# Substitutions in a minibinder against a type-4 uracil-DNA glycosylase

The target is type-4 uracil-DNA glycosylase from Dethiosulfovibrio.

Target sequence: MSWSKLREAVGTCRGCSLWETRNNAVFGEGPEDSPVLLVGEAPGAEEDSTGRPFVGRSGRFLSDLMAEAGLRREDLFISNIVHCRPPGNRNPKKGEIRACLQWLEDIVGLLRPQVVVTVGNVPSQTIIDTKEGISTLRGRFHHGRLGGMDLTIRPIFHPAYLLRNRSREEGSPVSSTLEDLRTLVDFVRNTS

Starting binder sequence: DKDDQQKIRRYKAMVALEPDKENVKEVGKTFSLEQLKKYRPKFEKIFRKNGLLEEFEKVYAEKQ

In silico complex, binder last:
């Protein structure tokens, strides 16, 4: 399947009930040869309105942290576990994730990333296949699988959590996230 | 195999950046026993360089 056909298929998908309330499906965006895939949970209000991933307040905060760590947003492919906004910004249901995950599998098959950054609990637990929380998962690399492809995964705190916990002291959530992002940059340089 | 070499490069980078025993355990999740046998000299070099060879030998023995 080509990128253009995949993008069209996601844009018109009716595989779960979320199509009934979305304004736009959010496929993802970025270079089709990026070594880094960043995966969030689901679109919020601004993402749903624009059709672009991670453009709300949380997404902008994460983009600022990535830039600080030496990782430009325009060099990443950015997507979500679920491509349609859940009503009222609720967390996606397990059935919705299961129905939608096929699209992320297809994206991974085309992109073939060197590393996947998982943002918060839901993408991390889904792709790693674990019940462990983000506080335990972050700070090291993990193995995961999507669509028969082995993945190297770096979990990070969700920026919404960081916005509520802004301290920059050693060991703080923000400081830890910068450390994760800097390790990610070094990893990509070592696999290029 | 080109895909195997790319996986080994990613794993080598992972171990070099974070040389701890959890990363040695990931080798068993990432590579089959057949792959570990086929590329054993490469894996030994990676783990020796990072002070983890003894841990790799334990993981390898357990996978057999």
């Amino acid at each position: 399947m080509s990128w253009s056909k995949l993008r069209e298929a996601v844009g018109t998908c009716r595989g779960c009930s979320l199509w009934e309330t979305r304004n736009n499906a959010v496929f993802g965006e970025g270079p089709e040869d990026s070594p880094v895939l960043l995966v969030g949970e689901a679109p919020g209000a601004e993402e749903d309105s624009t059709g672009r991933p991670f453009v709300g307040r949380s997404g902008r905060f994460l983009s600022d942290l990535m830039a600080e760590a030496g990782l430009r947003r325009e060099d990443l492919f950015i997507s979500n576990i679920v491509h349609c906004r859940p009503p009222g910004n609720r967390n996606p249901k397990k059935g919705e994730i299961r129905a939608c995950l096929q699209w992320l599998e297809d994206i991974v098959g085309l992109l073939r990333p060197q590393v996947v950054v998982t943002v918060g609990n839901v993408p991390s637990q889904t792709i790693i296949d674990t019940k462990e929380g983000i506080s335990t998962l972050r700070g090291r690399f993990h193995h995961g699988r999507l669509g028969g492809m082995d993945l190297t995964i770096r979990p990070i705190f969700h920026p919404a959590y960081l916005l509520r916990n802004r301290s920059r002291e050693e060991g703080s959530p923000v400081s830890s996230t910068l450390e994760d992002l800097r390790t990610l940059v070094d990893f990509v340089r070592n696999t290029s | 195999d080109k895909d195997d070499q790319q996986k080994i490069r990613r794993y080598k980078a992972m171990v070099a950046l974070e040389p701890d025993k959890e990363n040695v355990k990931e080798v068993g999740k990432t590579f089959s026993l057949e792959q570990l046998k086929k590329y054993r000299p490469k894996f030994e070099k990676i783990f020796r360089k990072n002070g983890l060879l003894e841990e790799f030998e334990k993981v390898y023995a357990e996978k057999q």

All structures and binding effects here are computed rather than measured, so they may be mistaken.

## Round 1: E to L at position 18

Problem: Should this variant be considered a downgrade from the parent, our starting design?

Solution: Yes, a large predicted downgrade. The binder's loop residue E18 rests against target R140 and F141 and forms a salt bridge with R154. Leucine cannot pair with that positive charge, which may be why the variant has no reliable modelled pose.

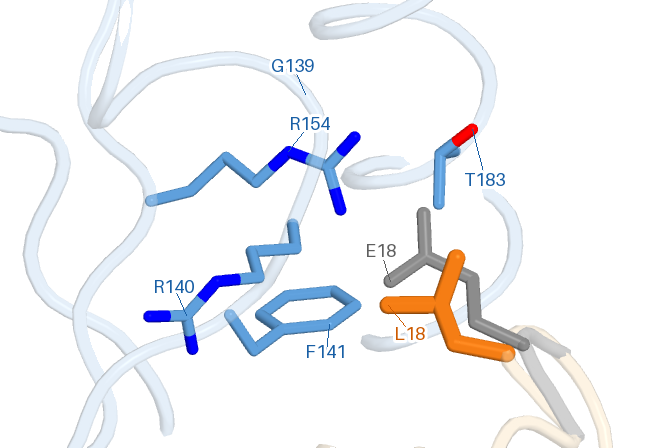
E to L at position 18 on the parent's pose near R140, F141 and R154, with the old side chain gray, the new one orange and target residues blue. In every panel, a dashed line is a polar contact in that particular model; the text follows the consensus of the predictions, so the two can differ.

## Round 2: E to Y at position 18

Problem: Is the tyrosine version a better binder than the parent?

Solution: No, it is predicted to be far poorer. A ring could in principle stack on target F141, but no convincing placement emerges. As with leucine, the salt bridge to R154 is forfeited.

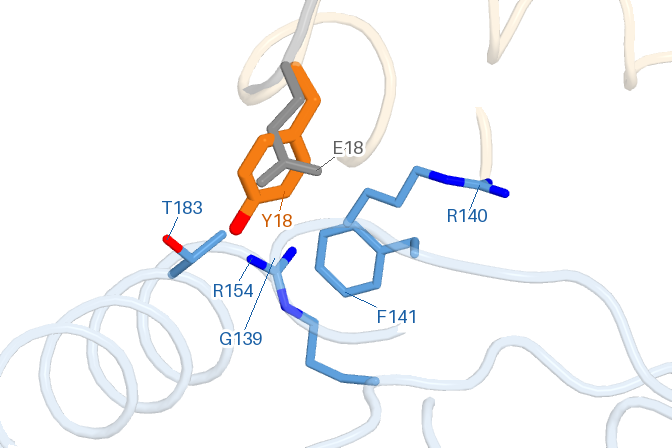
E to Y at position 18, overlaid on the parent's pose near target F141 and R154.

## Round 3: R to E at position 10

Problem: Does this substitution make the binder better or worse?

Solution: Worse, by prediction. From the binder's first helix, R10 lies against target Q114, F187 and T191. Glutamate is shorter and oppositely charged, and the docking becomes uncertain. An acid may be unwelcome so near target D150.

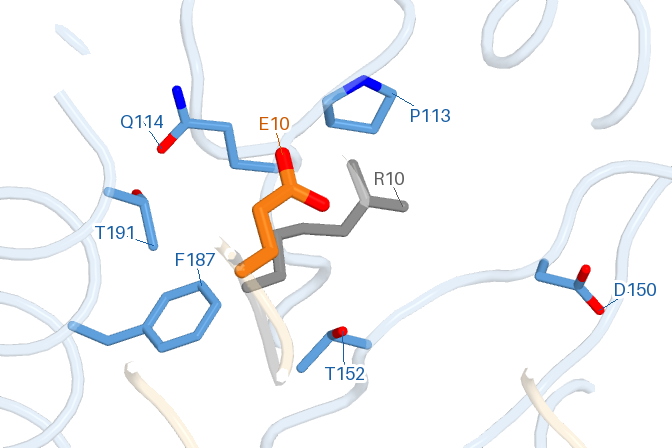
R to E at position 10, with target Q114, D150, F187 and T191.

## Round 4: E to A at position 26

Problem: Is this variant expected to keep, gain or lose binding?

Solution: It is likely to lose a great deal. E26, on the binder's second helix, makes a salt bridge with target R140 and a hydrogen bond to the backbone of H143. Alanine's methyl group can do neither, which plausibly explains why no pose stands out.

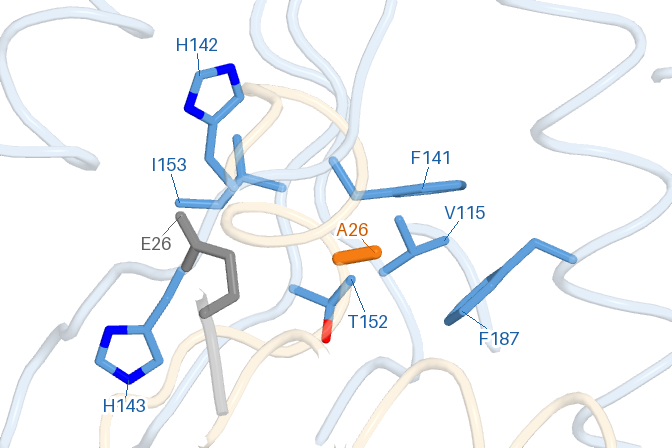
E to A at position 26, placed on the parent's pose near target F141, H142 and H143.

## Round 5: K to Y at position 29

Problem: What is the expected binding outcome?

Solution: Probably much diminished binding. K29, also on the binder's second helix, leans on target H143. With tyrosine, the complex cannot be modelled with confidence. A rigid ring may fit less easily than flexible lysine, though that lone contact hardly explains so large a drop.

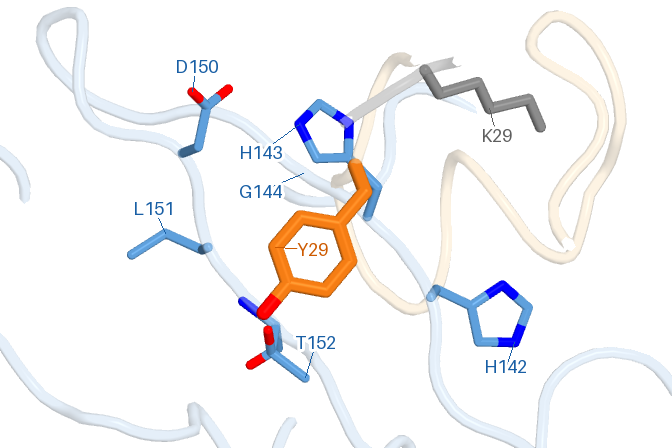
K to Y at position 29, superimposed on the parent's pose near target H143 and D150.

## Round 6: D to N at position 3

Problem: How does this substitution affect the favourability of binding?

Solution: It is essentially unaffected in the prediction. D3, early in the binder's first helix, forms a salt bridge with target R112, while neutral asparagine makes no lasting contact. That ion pair seems dispensable, perhaps because water competes for it. The parent stays.

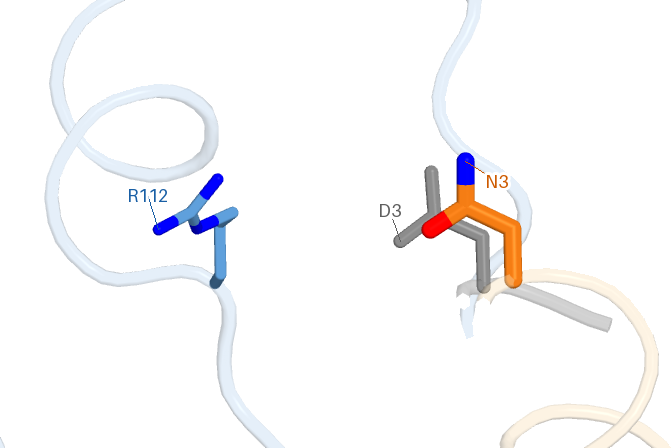
D to N at position 3, with target R112.

## Round 7: E to W at position 18

Problem: Does the tryptophan variant count as a downgrade?

Solution: Yes, a predicted downgrade, though milder than with leucine or tyrosine. The binder again lacks a dependable pose. Even this broad ring apparently cannot make up for glutamate's pairing with target R154.

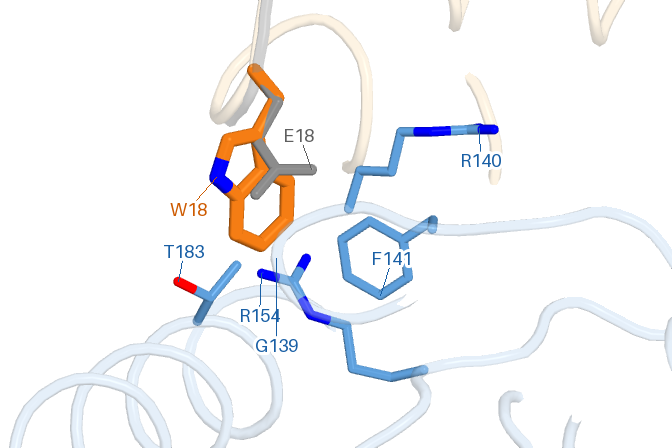
E to W at position 18, laid onto the parent's pose near target R140, F141 and R154.

## Round 8: K to F at position 7

Problem: Is this version a better binder than the parent?

Solution: No, it is computed to be much poorer. K7, on the binder's first helix, lies along target D150 and forms a salt bridge with it. Phenylalanine offers that acid only a nonpolar ring, a likely reason the binder finds no settled position.

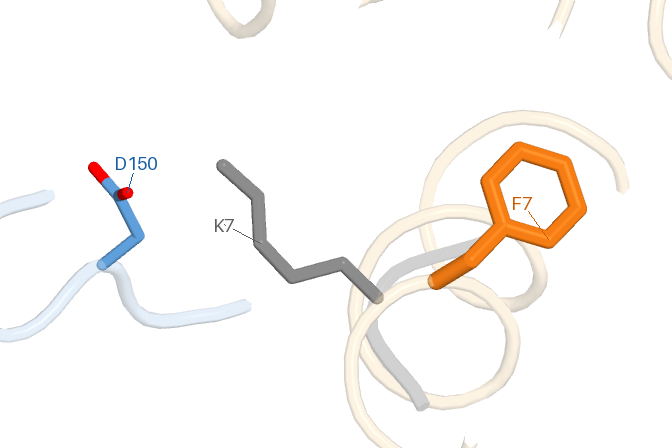
K to F at position 7, overlaid on the parent's pose beside target D150.

## Round 9: E to Y at position 26

Problem: Does tyrosine here make for a better or a worse binder?

Solution: A far worse one, the prediction says. Tyrosine can hydrogen bond, but it lacks the charge that pairs binder E26 with target R140, and the pose is unresolved. Since small alanine also fares badly, bulk alone is unlikely to be the cause.

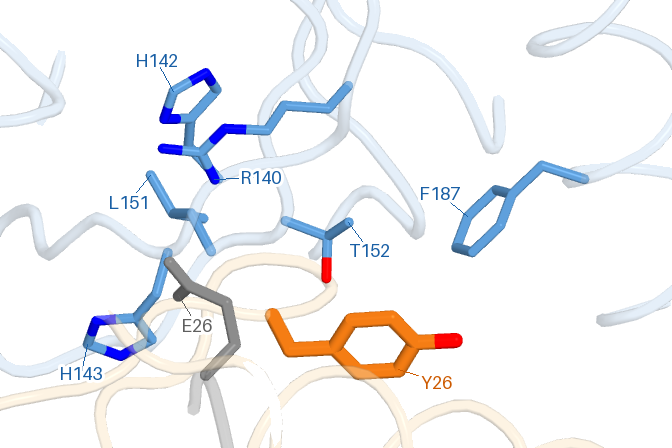
E to Y at position 26, placed on the parent's pose near target R140 and H143.

## Round 10: K to Y at position 7

Problem: Should we expect this variant to keep, gain or lose binding?

Solution: It is likely to lose binding, though less than with phenylalanine. No trustworthy pose appears. The hydroxyl may make a ring more tolerable beside target D150, but neither aromatic residue replaces lysine's positive charge.

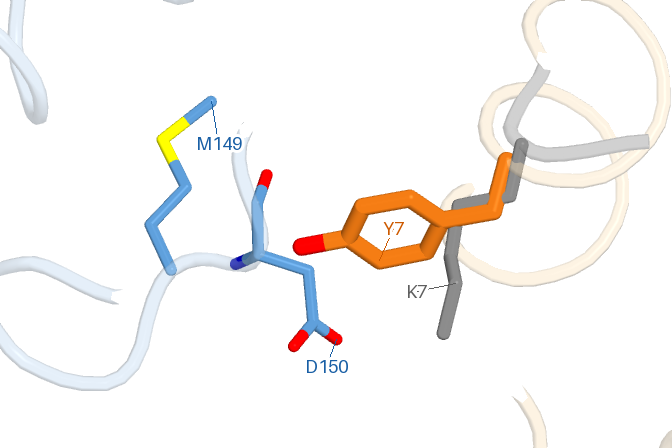
K to Y at position 7, superimposed on the parent's pose near target M149 and D150.

## Round 11: N to Y at position 23

Problem: What binding outcome is expected from this substitution?

Solution: Probably improved binding. N23, on the binder's second helix, only grazes target F141. Tyrosine settles against both R140 and F141 and hydrogen bonds to the F141 backbone, so it seems to fill underused space with a group suited to both packing and polar contact.

Elsewhere, binder M14 now meets target T152, and binder E18 meets T183. The binder gives up D3's salt bridge to R112, K7's packing on D150 and R10's packing on T191. This variant becomes the parent.

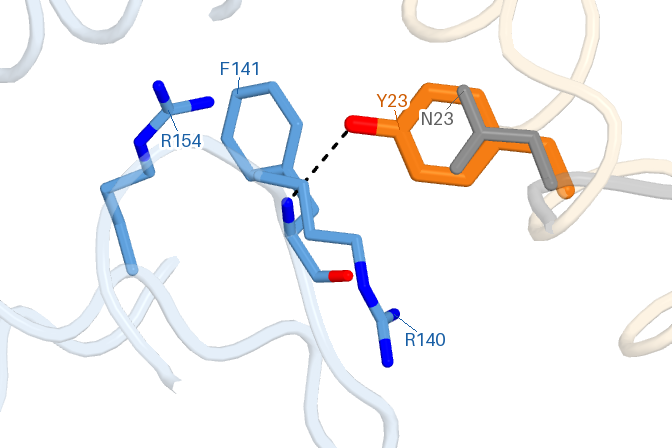
N to Y at position 23, with target R140, F141 and R154.

## Round 12: E to R at position 22

Problem: What happens to the favourability of binding?

Solution: It is predicted to go up. E22, on the binder's second helix, rests on target R140 without forming a salt bridge. Arginine keeps that contact while bringing two positive charges close together. Flat guanidinium groups can stack despite their repulsion, but the contacts do not establish why this helps. R22 joins Y23 in the parent.

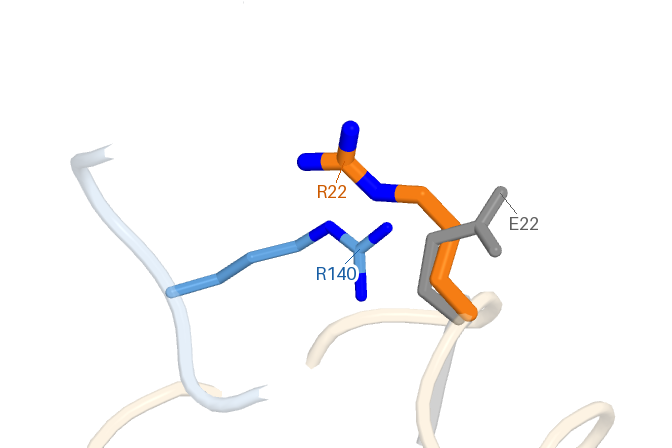
E to R at position 22, with target R140.

## Round 13: R to I at position 10

Problem: Is the isoleucine variant a step down from the parent?

Solution: No, it is predicted to be a lateral move. By now binder R10 packs only against target F187, and isoleucine does the same. Together with the glutamate result, this suggests the position can do without a positive charge but dislikes a negative one. The parent keeps R10.

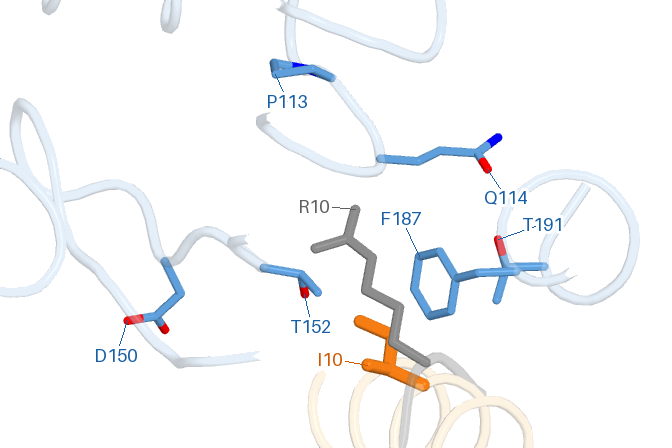
R to I at position 10, with target Q114, F187 and T191.

## Round 14: E to H at position 26

Problem: Does the histidine version bind better than the parent?

Solution: No, it is expected to bind far more poorly. Binder E26 still pairs with target R140 in this parent, and histidine leaves the binding geometry in doubt. As with alanine and tyrosine, the missing carboxylate is the likely cause.

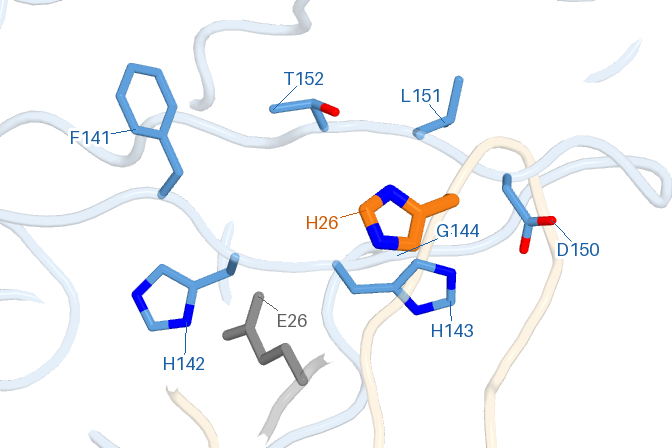
E to H at position 26, laid onto the parent's pose near target H142 and H143.

## Round 15: T to V at position 30

Problem: Does this turn the parent into a better or a worse binder?

Solution: A far better one, as modelled. T30, on the binder's second helix, touched target H143 in the starting design but has no consistent contact in the current parent. Valine swaps the hydroxyl for a methyl group and packs against H143, whose ring seems to favor a nonpolar neighbour.

Binder E26 now also rests on H143, and binder R10 gains a hydrogen bond to target Q114, so better overall seating may contribute. V30 is carried forward.

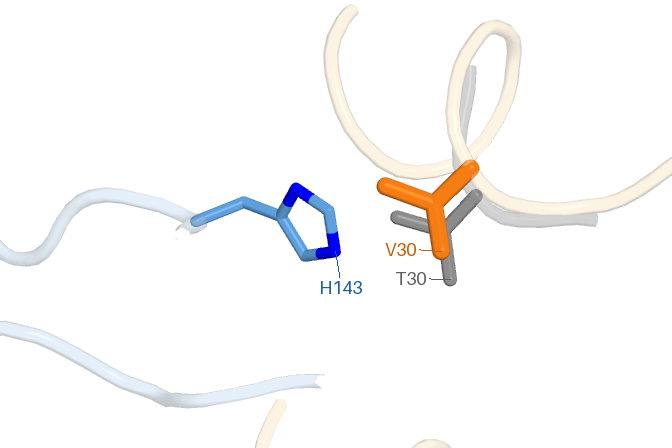
T to V at position 30, with target H143.

## Round 16: E to Q at position 18

Problem: Is the glutamine variant expected to keep, gain or lose binding?

Solution: It is likely to lose binding. Glutamine preserves the binder's packing on target T183 and adds a hydrogen bond to the G139 backbone, but the salt bridge with R154 becomes a hydrogen bond. With the shape nearly unchanged, this is the clearest sign that the negative charge itself matters. E18 stays.

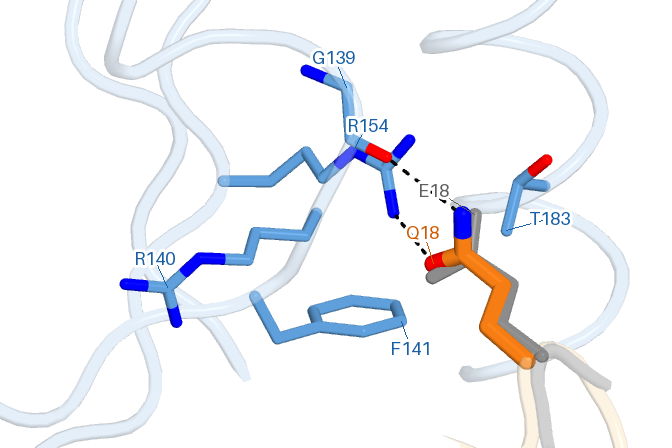
E to Q at position 18, with target G139, R154 and T183.

## Round 17: R to K at position 22

Problem: What is the expected outcome for binding?

Solution: Probably sharply diminished binding. Lysine, like arginine, lies against target R140 with like charges close together, while binder E18 shifts its packing from target T183 to F141. Positive charge alone evidently does not explain arginine's advantage over glutamate. Its flat guanidinium may matter, although such similar contacts leave the size of the drop unexplained. The parent keeps R22.

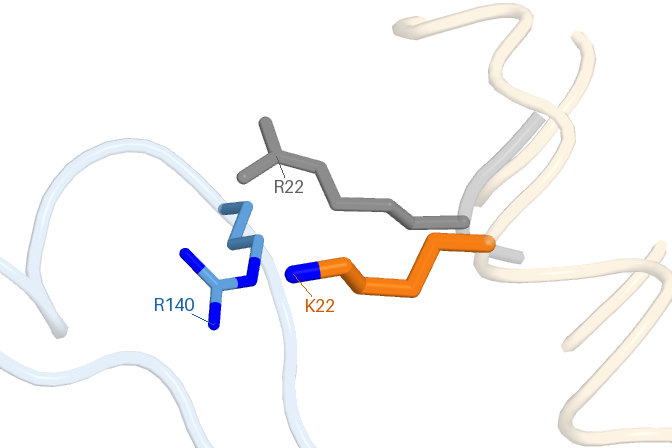
R to K at position 22, with target R140.

## The resulting design

The best design comes from round 15 and carries three substitutions: E to R at position 22, N to Y at position 23 and T to V at position 30. It is predicted to bind far better than the starting design, with a confidently modelled interface.

Final sequence: DKDDQQKIRRYKAMVALEPDKRYVKEVGKVFSLEQLKKYRPKFEKIFRKNGLLEEFEKVYAEKQ

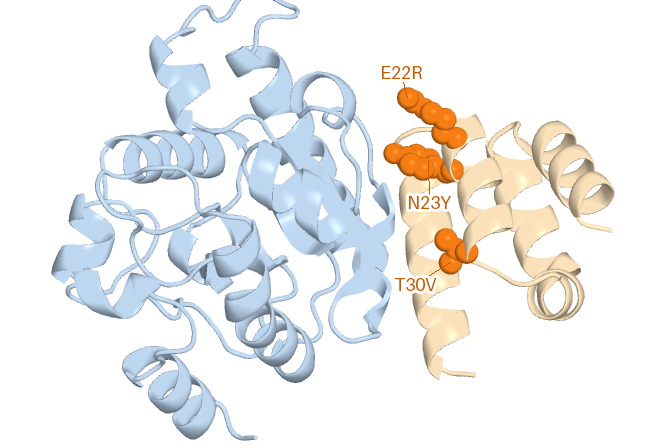
The final complex, with the target pale blue, the binder pale orange and the side chains that differ from the start as orange spheres.

## What this target wants from a binder

Along target residues 140 to 143, the predictions favor close packing and backbone hydrogen bonds from the binder's second helix: arginine at 22 against R140, tyrosine at 23 against R140 and F141, and valine at 30 against H143. They also favor glutamate at 26, which ends up packing on H143 and bonding to its backbone, without its earlier salt bridge to R140.

Two charge pairs appear important: binder E18 with target R154, and binder K7 with target D150. On the first helix, R10, A13, M14 and L17 cover target F187, though only position 10 is tested, and it accepts arginine or isoleucine. The charge at binder position 3 seems optional.

The predictions argue against neutral replacements at binder positions 18 and 26, aromatic rings at 7, tyrosine at 29, glutamate at 10 and lysine at 22.